The binder covers a broad surface of its target, a heterokaryon incompatibility domain-containing protein from Leotiomyceta fungi. This surface includes the exposed edge of a β-strand, the hydrophobic face of a helix and several neighboring loops. All structures and binding outcomes described here come from calculation, not from experiment.

The target sequence is MWLLNAKTYALKFFHTAKTAPPYAILSHTWEDDEVLFKDMDDLEKAKAKSGWQKIEYICRQALEDGLQWAWVDTCCIDKSSSAELSEAINSMFKWHECSTVCYVYLCDVTMTAALRDDAPTH

The starting binder, 65 residues long, is QKLNLKIFPNRPPTRRDRRAVRRIVRRINRAFARGDLAGFFEILRLFREIARVFGLKPKDFFLPQ

Backbone model:
Amino acid sequence: MWLLNAKTYALKFFHTAKTAPPYAILSHTWEDDEVLFKDMDDLEKAKAKSGWQKIEYICRQALEDGLQWAWVDTCCIDKSSSAELSEAINSMFKWHECSTVCYVYLCDVTMTAALRDDAPTH
Amino acid sequence: QKLNLKIFPNRPPTRRDRRAVRRIVRRINRAFARGDLAGFFEILRLFREIARVFGLKPKDFFLPQ
């Protein structure tokens, strides 16, 4: 799986989610002009996309939570590779299971507050 | 196993919003406890229900077309 470095925005490949460093995983609504895997080759172009605000926000939130790595389905999956796309679909439960935290980012968020459900599991 | 969630709404949540979201999160945790792909797709559907609590027209949360 590919993980996003929250400080540098560099992608790094890890062979399994279980051996990967601690990471946050982002769940978000897809909009137009999202930052894709291929965009990460040129951060100036990536930052010009409207979807960059979500990437920057999630990375900042991960660092605040003590995590240096994040996963985002738009830029962490090479969708031009049918093998990588198929692996991602089949591994999605495991990748969420191995994550430290899942951020649910609603589109059009004003960044005014984070809602966290702190209720314990039963 | 449970999914550790942080939710970032589009507006400051009211007390009623927090209650509705808490109910949905309990359903998410039950779907997650199934440990299978079908349970995960139910979780994605439940994320869309969270968006509806805040008056959003949800799009797909994973692997848009």

The binder pairs a short strand with the target's strand edge, backbone to backbone, and adds contacts from two helices and a C-terminal loop. Substitutions are always in the binder. Each mutant is built on and compared with the working design, the best one so far.

The first mutant combines L3->F, L5->Y and R18->F. L3 rests on target H96 and C102, L5 lies against C102, and R18 has no steady partner. This combination is predicted to impair binding. The rings at positions 3 and 5 reach only the residues the leucines already did, so their bulk seems to buy little.

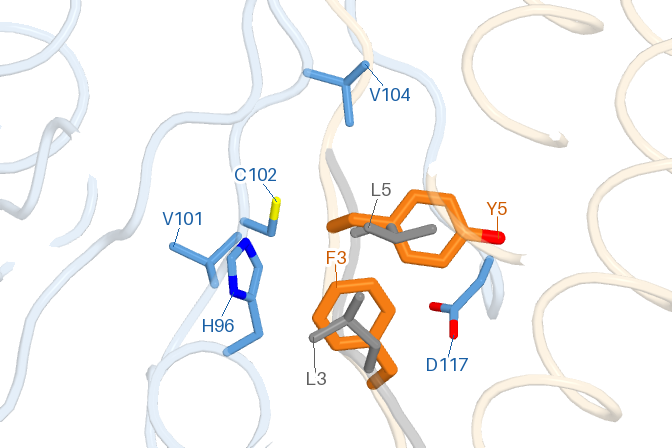
L3->F and L5->Y near target H96, C102 and V104, with old side chains in gray, new ones in orange and target residues in blue. Only one of the repeated predictions is pictured each time, with dashes for its possible hydrogen bonds; the text counts only contacts that most of the models share.

Next come N10->F, at a loop residue that grazes target L106 and C107, and F62->Q, at a ring lying against target I89 and M92. The pair is predicted to destabilize the complex. F10 still only brushes L106, while Q62 moves to target W30. Withdrawing a ring from a hydrophobic patch is a plausible cost.

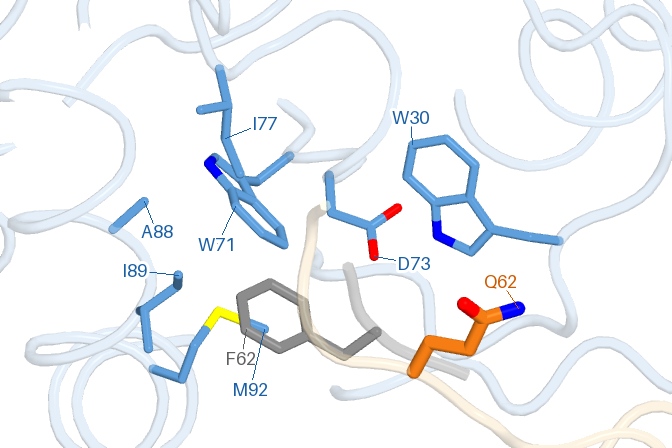
F62->Q among target W30, I89 and M92.

Another mutant carries L5->V, F8->L and K57->E. L5 touches target C102, F8 lies on target Q61, Y103, Y105 and A114, and K57 has no lasting contact. Together they are predicted to improve binding, and this becomes the working design. The pose shifts: L8 keeps the backbone hydrogen bonds to target V104 and L106 and reaches target Y57, while V5 makes only light contact. E57 meets target T110 and T112, and binder L56 gains target V109 and M111. The strand and loop may settle better, though no single substitution can take the credit.

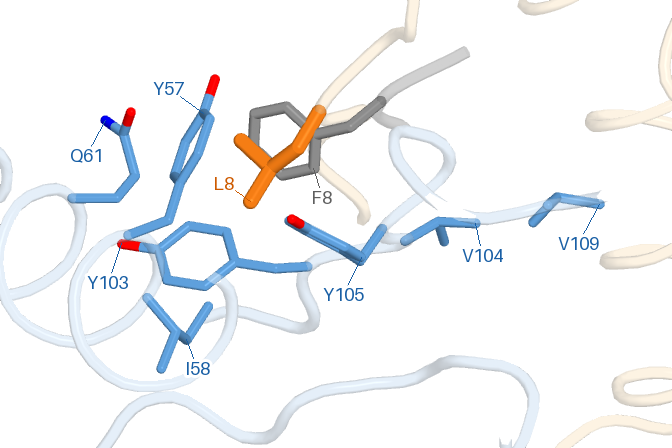
F8->L beside target Y57, Q61, Y103 and Y105.

F47->L and F61->W alter neighbors at the interface. F47, in the second helix, sits on target S27 and V104, and F61 covers those two along with H28 and T29. The mutant is predicted to impair binding severely. L47 hardly reaches its partners and W61 loses V104, suggesting that the two phenylalanines fill this space better.

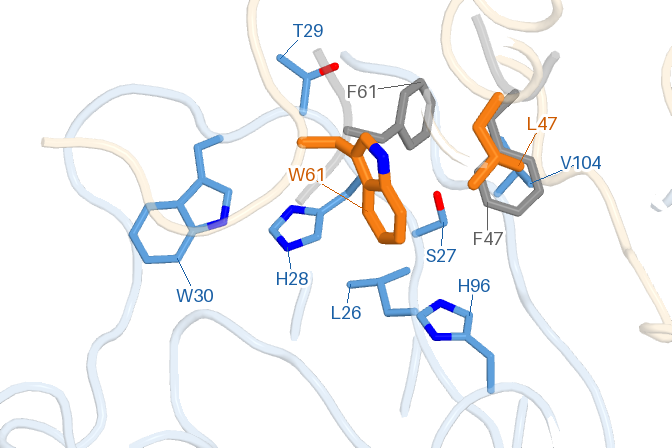
F47->L and F61->W around target S27, H28, T29 and V104.

F40->L and I43->V both trim the second helix. F40 faces target M92, F93 and H96, whereas I43 makes no steady target contact. These substitutions are predicted to stabilize the complex, and both enter the working design. L40 keeps the same partners, V43 stays off the target, and binder F47 now reaches target C102. Smaller side chains may let the helix seat more closely.

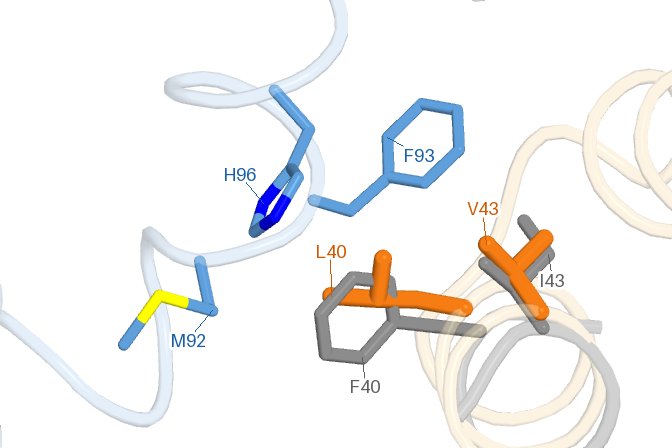
F40->L and I43->V, shown with target M92, F93 and H96.

The next mutant has L3->N, K6->I and L40->M. L3 lies on target H96 and C102, K6 forms a salt bridge with target D65, and L40 contacts the target helix. Here the changes are predicted to destabilize the complex greatly. In a shifted pose, N3 only skims the surface and M40 loses target M92. I6 retains the strand pairing but cannot form a salt bridge, so charge pairing and hydrophobic packing probably both suffer.

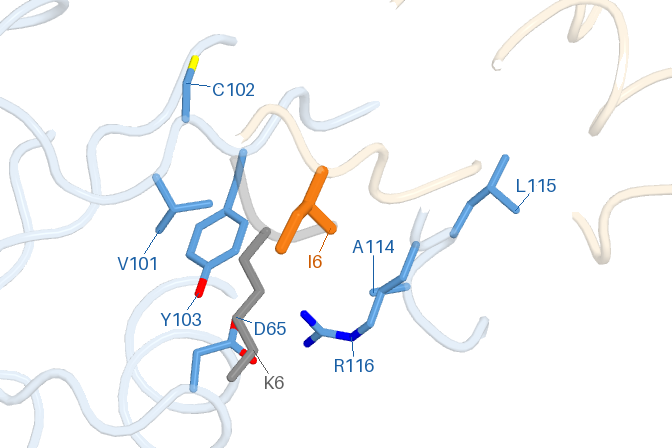
K6->I near target D65, V101, Y103 and R116.

L3->T changes the leucine on target H96 and C102, and R52->V changes an arginine that just brushes target L115. The pair is predicted to impair binding sharply. T3 makes only glancing contacts, V52 has no steady ones, and binder N4 loses its hydrogen bond to target T100. As with asparagine, a small polar residue at position 3 seems to anchor the start of the strand poorly.

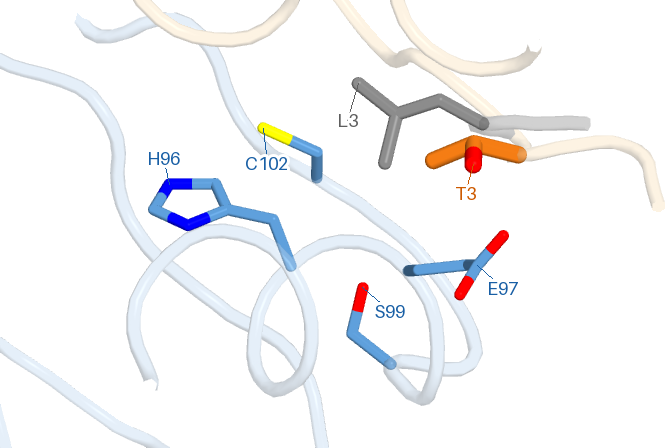
L3->T beside target H96, E97, S99 and C102.

K6->I returns, now with F61->H and L63->R. K6 pairs with target D65, F61 covers target S27 through T29 and V104, and L63 lies on target D73, I77 and M92. This set is predicted to impair binding. The pose shifts and the salt bridge is gone again. H61 hydrogen-bonds to target H28 and W30 but loses T29 and V104, and R63 finds no steady partner. The new polar contacts apparently do not repay these losses.

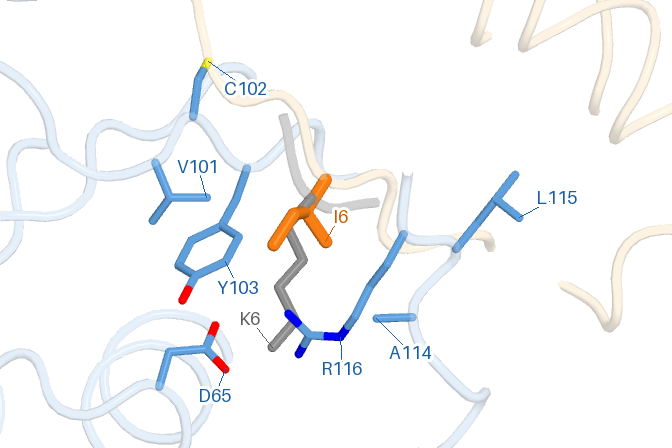
K6->I with target D65, Y103 and R116.

L8->F and L40->F restore two starting residues, alongside F47->L. L8 lies on target Y57, Q61, Y103 and Y105, L40 on the target helix, and F47 on target S27, C102 and V104. The result is predicted to destabilize the complex substantially. The restored rings gain no partners, L47 again makes only faint contact, and binder K59 loses its salt bridge to target E31. Bulk seems more useful at position 47 than at 8 or 40.

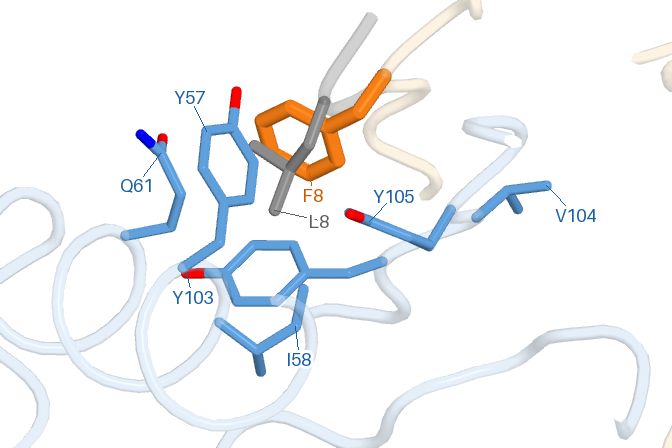
L8->F among target Y57, Q61, Y103 and Y105.

Another mutant joins L8->V, F32->Q and L40->F. L8 and L40 sit as just described, and F32, in the first helix, covers target F93, H96 and E97. These changes are predicted to impair binding heavily. V8 loses target Q61 and Y103, Q32 keeps only F93, and F40 adds no partner. Valine may be too short for its site, and glutamine a poor replacement for a flat hydrophobic ring.

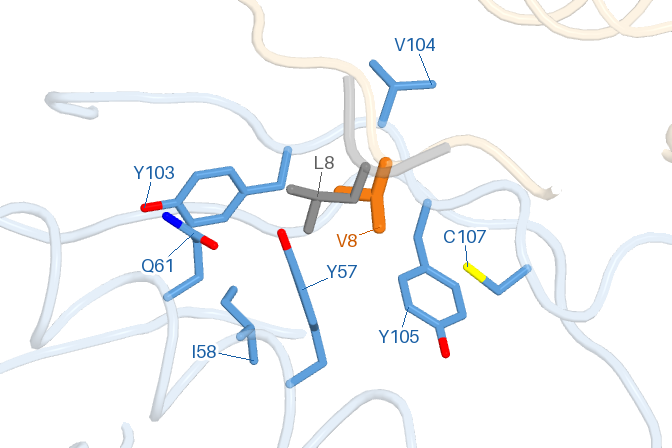
L8->V near target Y57, Q61, Y103 and Y105.

V5->Y, E57->D and L63->Y follow. V5 grazes target C102 and V104, E57 rests on target T112 and L115, and L63 on target D73, I77 and M92. The trio is predicted to destabilize the complex markedly. Y5 does settle on C102, but the shorter D57 loses contact and Y63 keeps only M92. Binder L56 also leaves target V109 and M111, so a loosened C-terminal loop is a likely contributor.

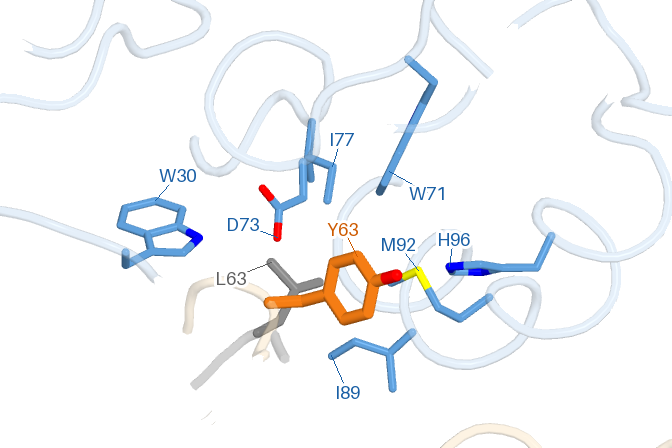
L63->Y with target D73, I77 and M92.

K6->W replaces the lysine that bridges to target D65 and lies along Y103, while D36->I replaces a loop residue at the edge of target F93. This mutant is predicted to impair binding drastically. No reliable bound arrangement emerges, so contacts cannot explain the result. Tryptophan would forfeit the salt bridge, as isoleucine does, but the change at position 36 may also matter.

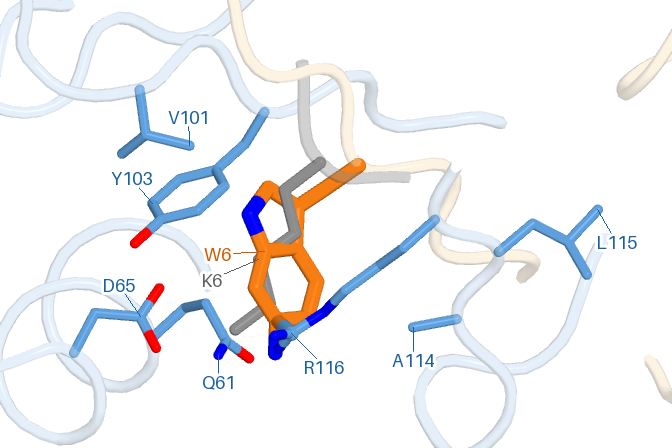
K6->W near target Q61, D65 and Y103.

F47->L is now paired with F61->M. Both phenylalanines touch target S27 and V104, with F47 also on C102 and F61 on H28 and T29. The pair is predicted to destabilize the complex. L47 again falls short, and M61 keeps only S27 and H28. A flexible chain probably covers this surface less well than a ring.

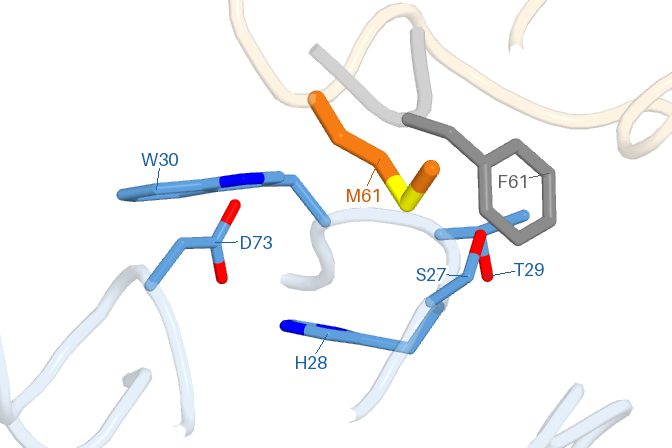
F61->M near target S27, H28 and T29, with the old binder laid onto the new pose.

F54->L changes the ring resting on target L106, and F61->T the ring spanning target S27 through T29 and V104. Together they are predicted to destabilize the complex severely. The modelled placement is too uncertain to show new contacts, although shrinking both rings would be expected to leave gaps in the packing.

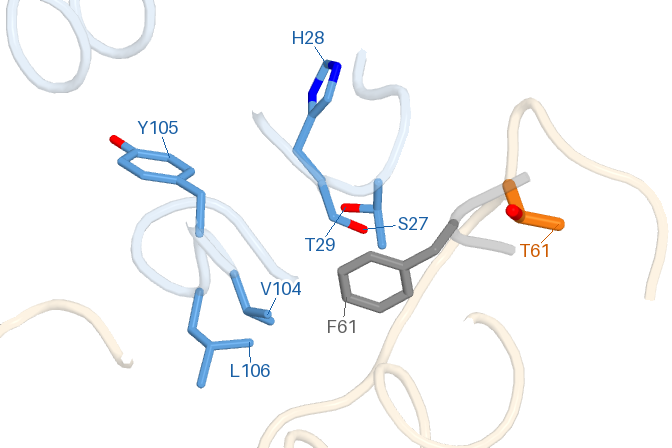
F61->T near target S27, H28, T29 and V104, with the mutant laid onto the working design's pose.

Q1->P and D36->T alter peripheral residues, which lightly touch target E97 and F93, respectively. The mutant is predicted to improve binding and becomes the working design. P1 lies against both F93 and E97, while T36 still only grazes F93. Proline's nonpolar ring may extend the cover over the target helix, though removing the charge at position 36 could also help.

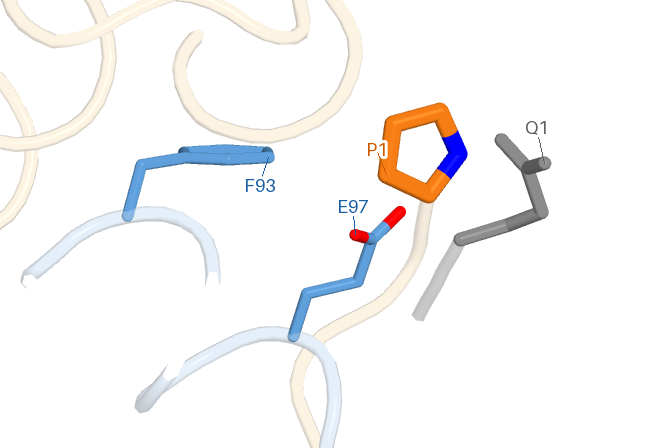
Q1->P beside target F93 and E97.

N10->P and P13->A change the loop after the binder's strand. N10 brushes target L106 and C107, and P13 by now has no steady contact. These substitutions are predicted to impair binding. P10 gains packing against L106, A13 stays off the target, and binder P64 loses target W30. The contacts offer no clear explanation, though moving a proline could alter the loop's preferred shape.

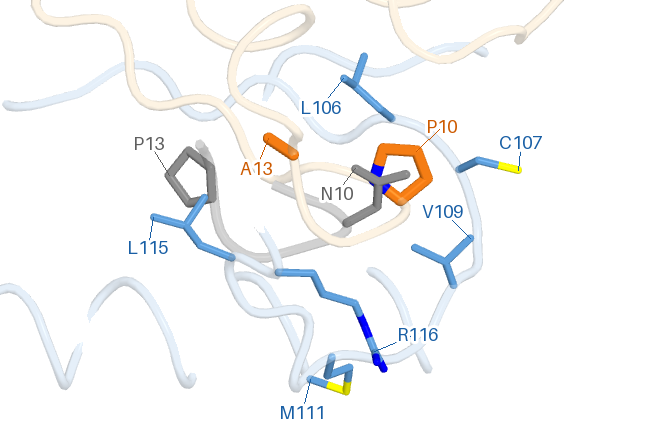
N10->P and P13->A, shown with target L106, C107 and L115.

The best design overall carries Q1->P, L5->V, F8->L, D36->T, F40->L, I43->V and K57->E. It is predicted to improve binding greatly over the start, and its interface is modelled with confidence.

Its sequence is PKLNVKILPNRPPTRRDRRAVRRIVRRINRAFARGTLAGLFEVLRLFREIARVFGLEPKDFFLPQ

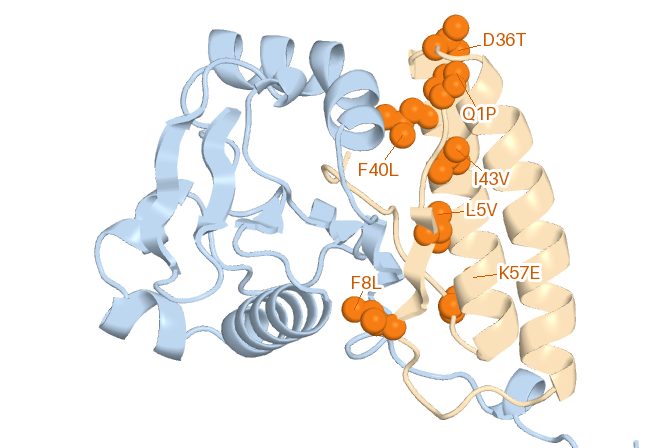
The final complex, with the target in pale blue, the binder in pale orange and side chains that differ from the start as orange spheres.

Because substitutions were always made in groups, preferences at single positions remain inferences. The predictions favor a binder strand whose residues 4, 6 and 8 pair with target C102, V104 and L106. Position 6 suits a lysine that reaches target D65, and position 8 suits leucine among the target's tyrosines. Over target M92, F93, H96 and E97, they favor nonpolar cover from proline at 1, leucines at 3 and 40, and phenylalanine at 32.

They also favor phenylalanines at 47 and 61 against target S27 and V104, with F54 and L56 on target L106. In the binder's tail, K59 pairs with target E31, F62 ends up against target L26, W71 and H96, and L63 against target L85 and M92. The predictions argue against small polar residues at 3, loss of the charge at 6, shrinking the ring at 47, and replacing F61 or the hydrophobic residues that follow it. Extra bulk at 5, 8 or 40 appears only in mutants predicted to bind less well, so side chains are best sized to their sites.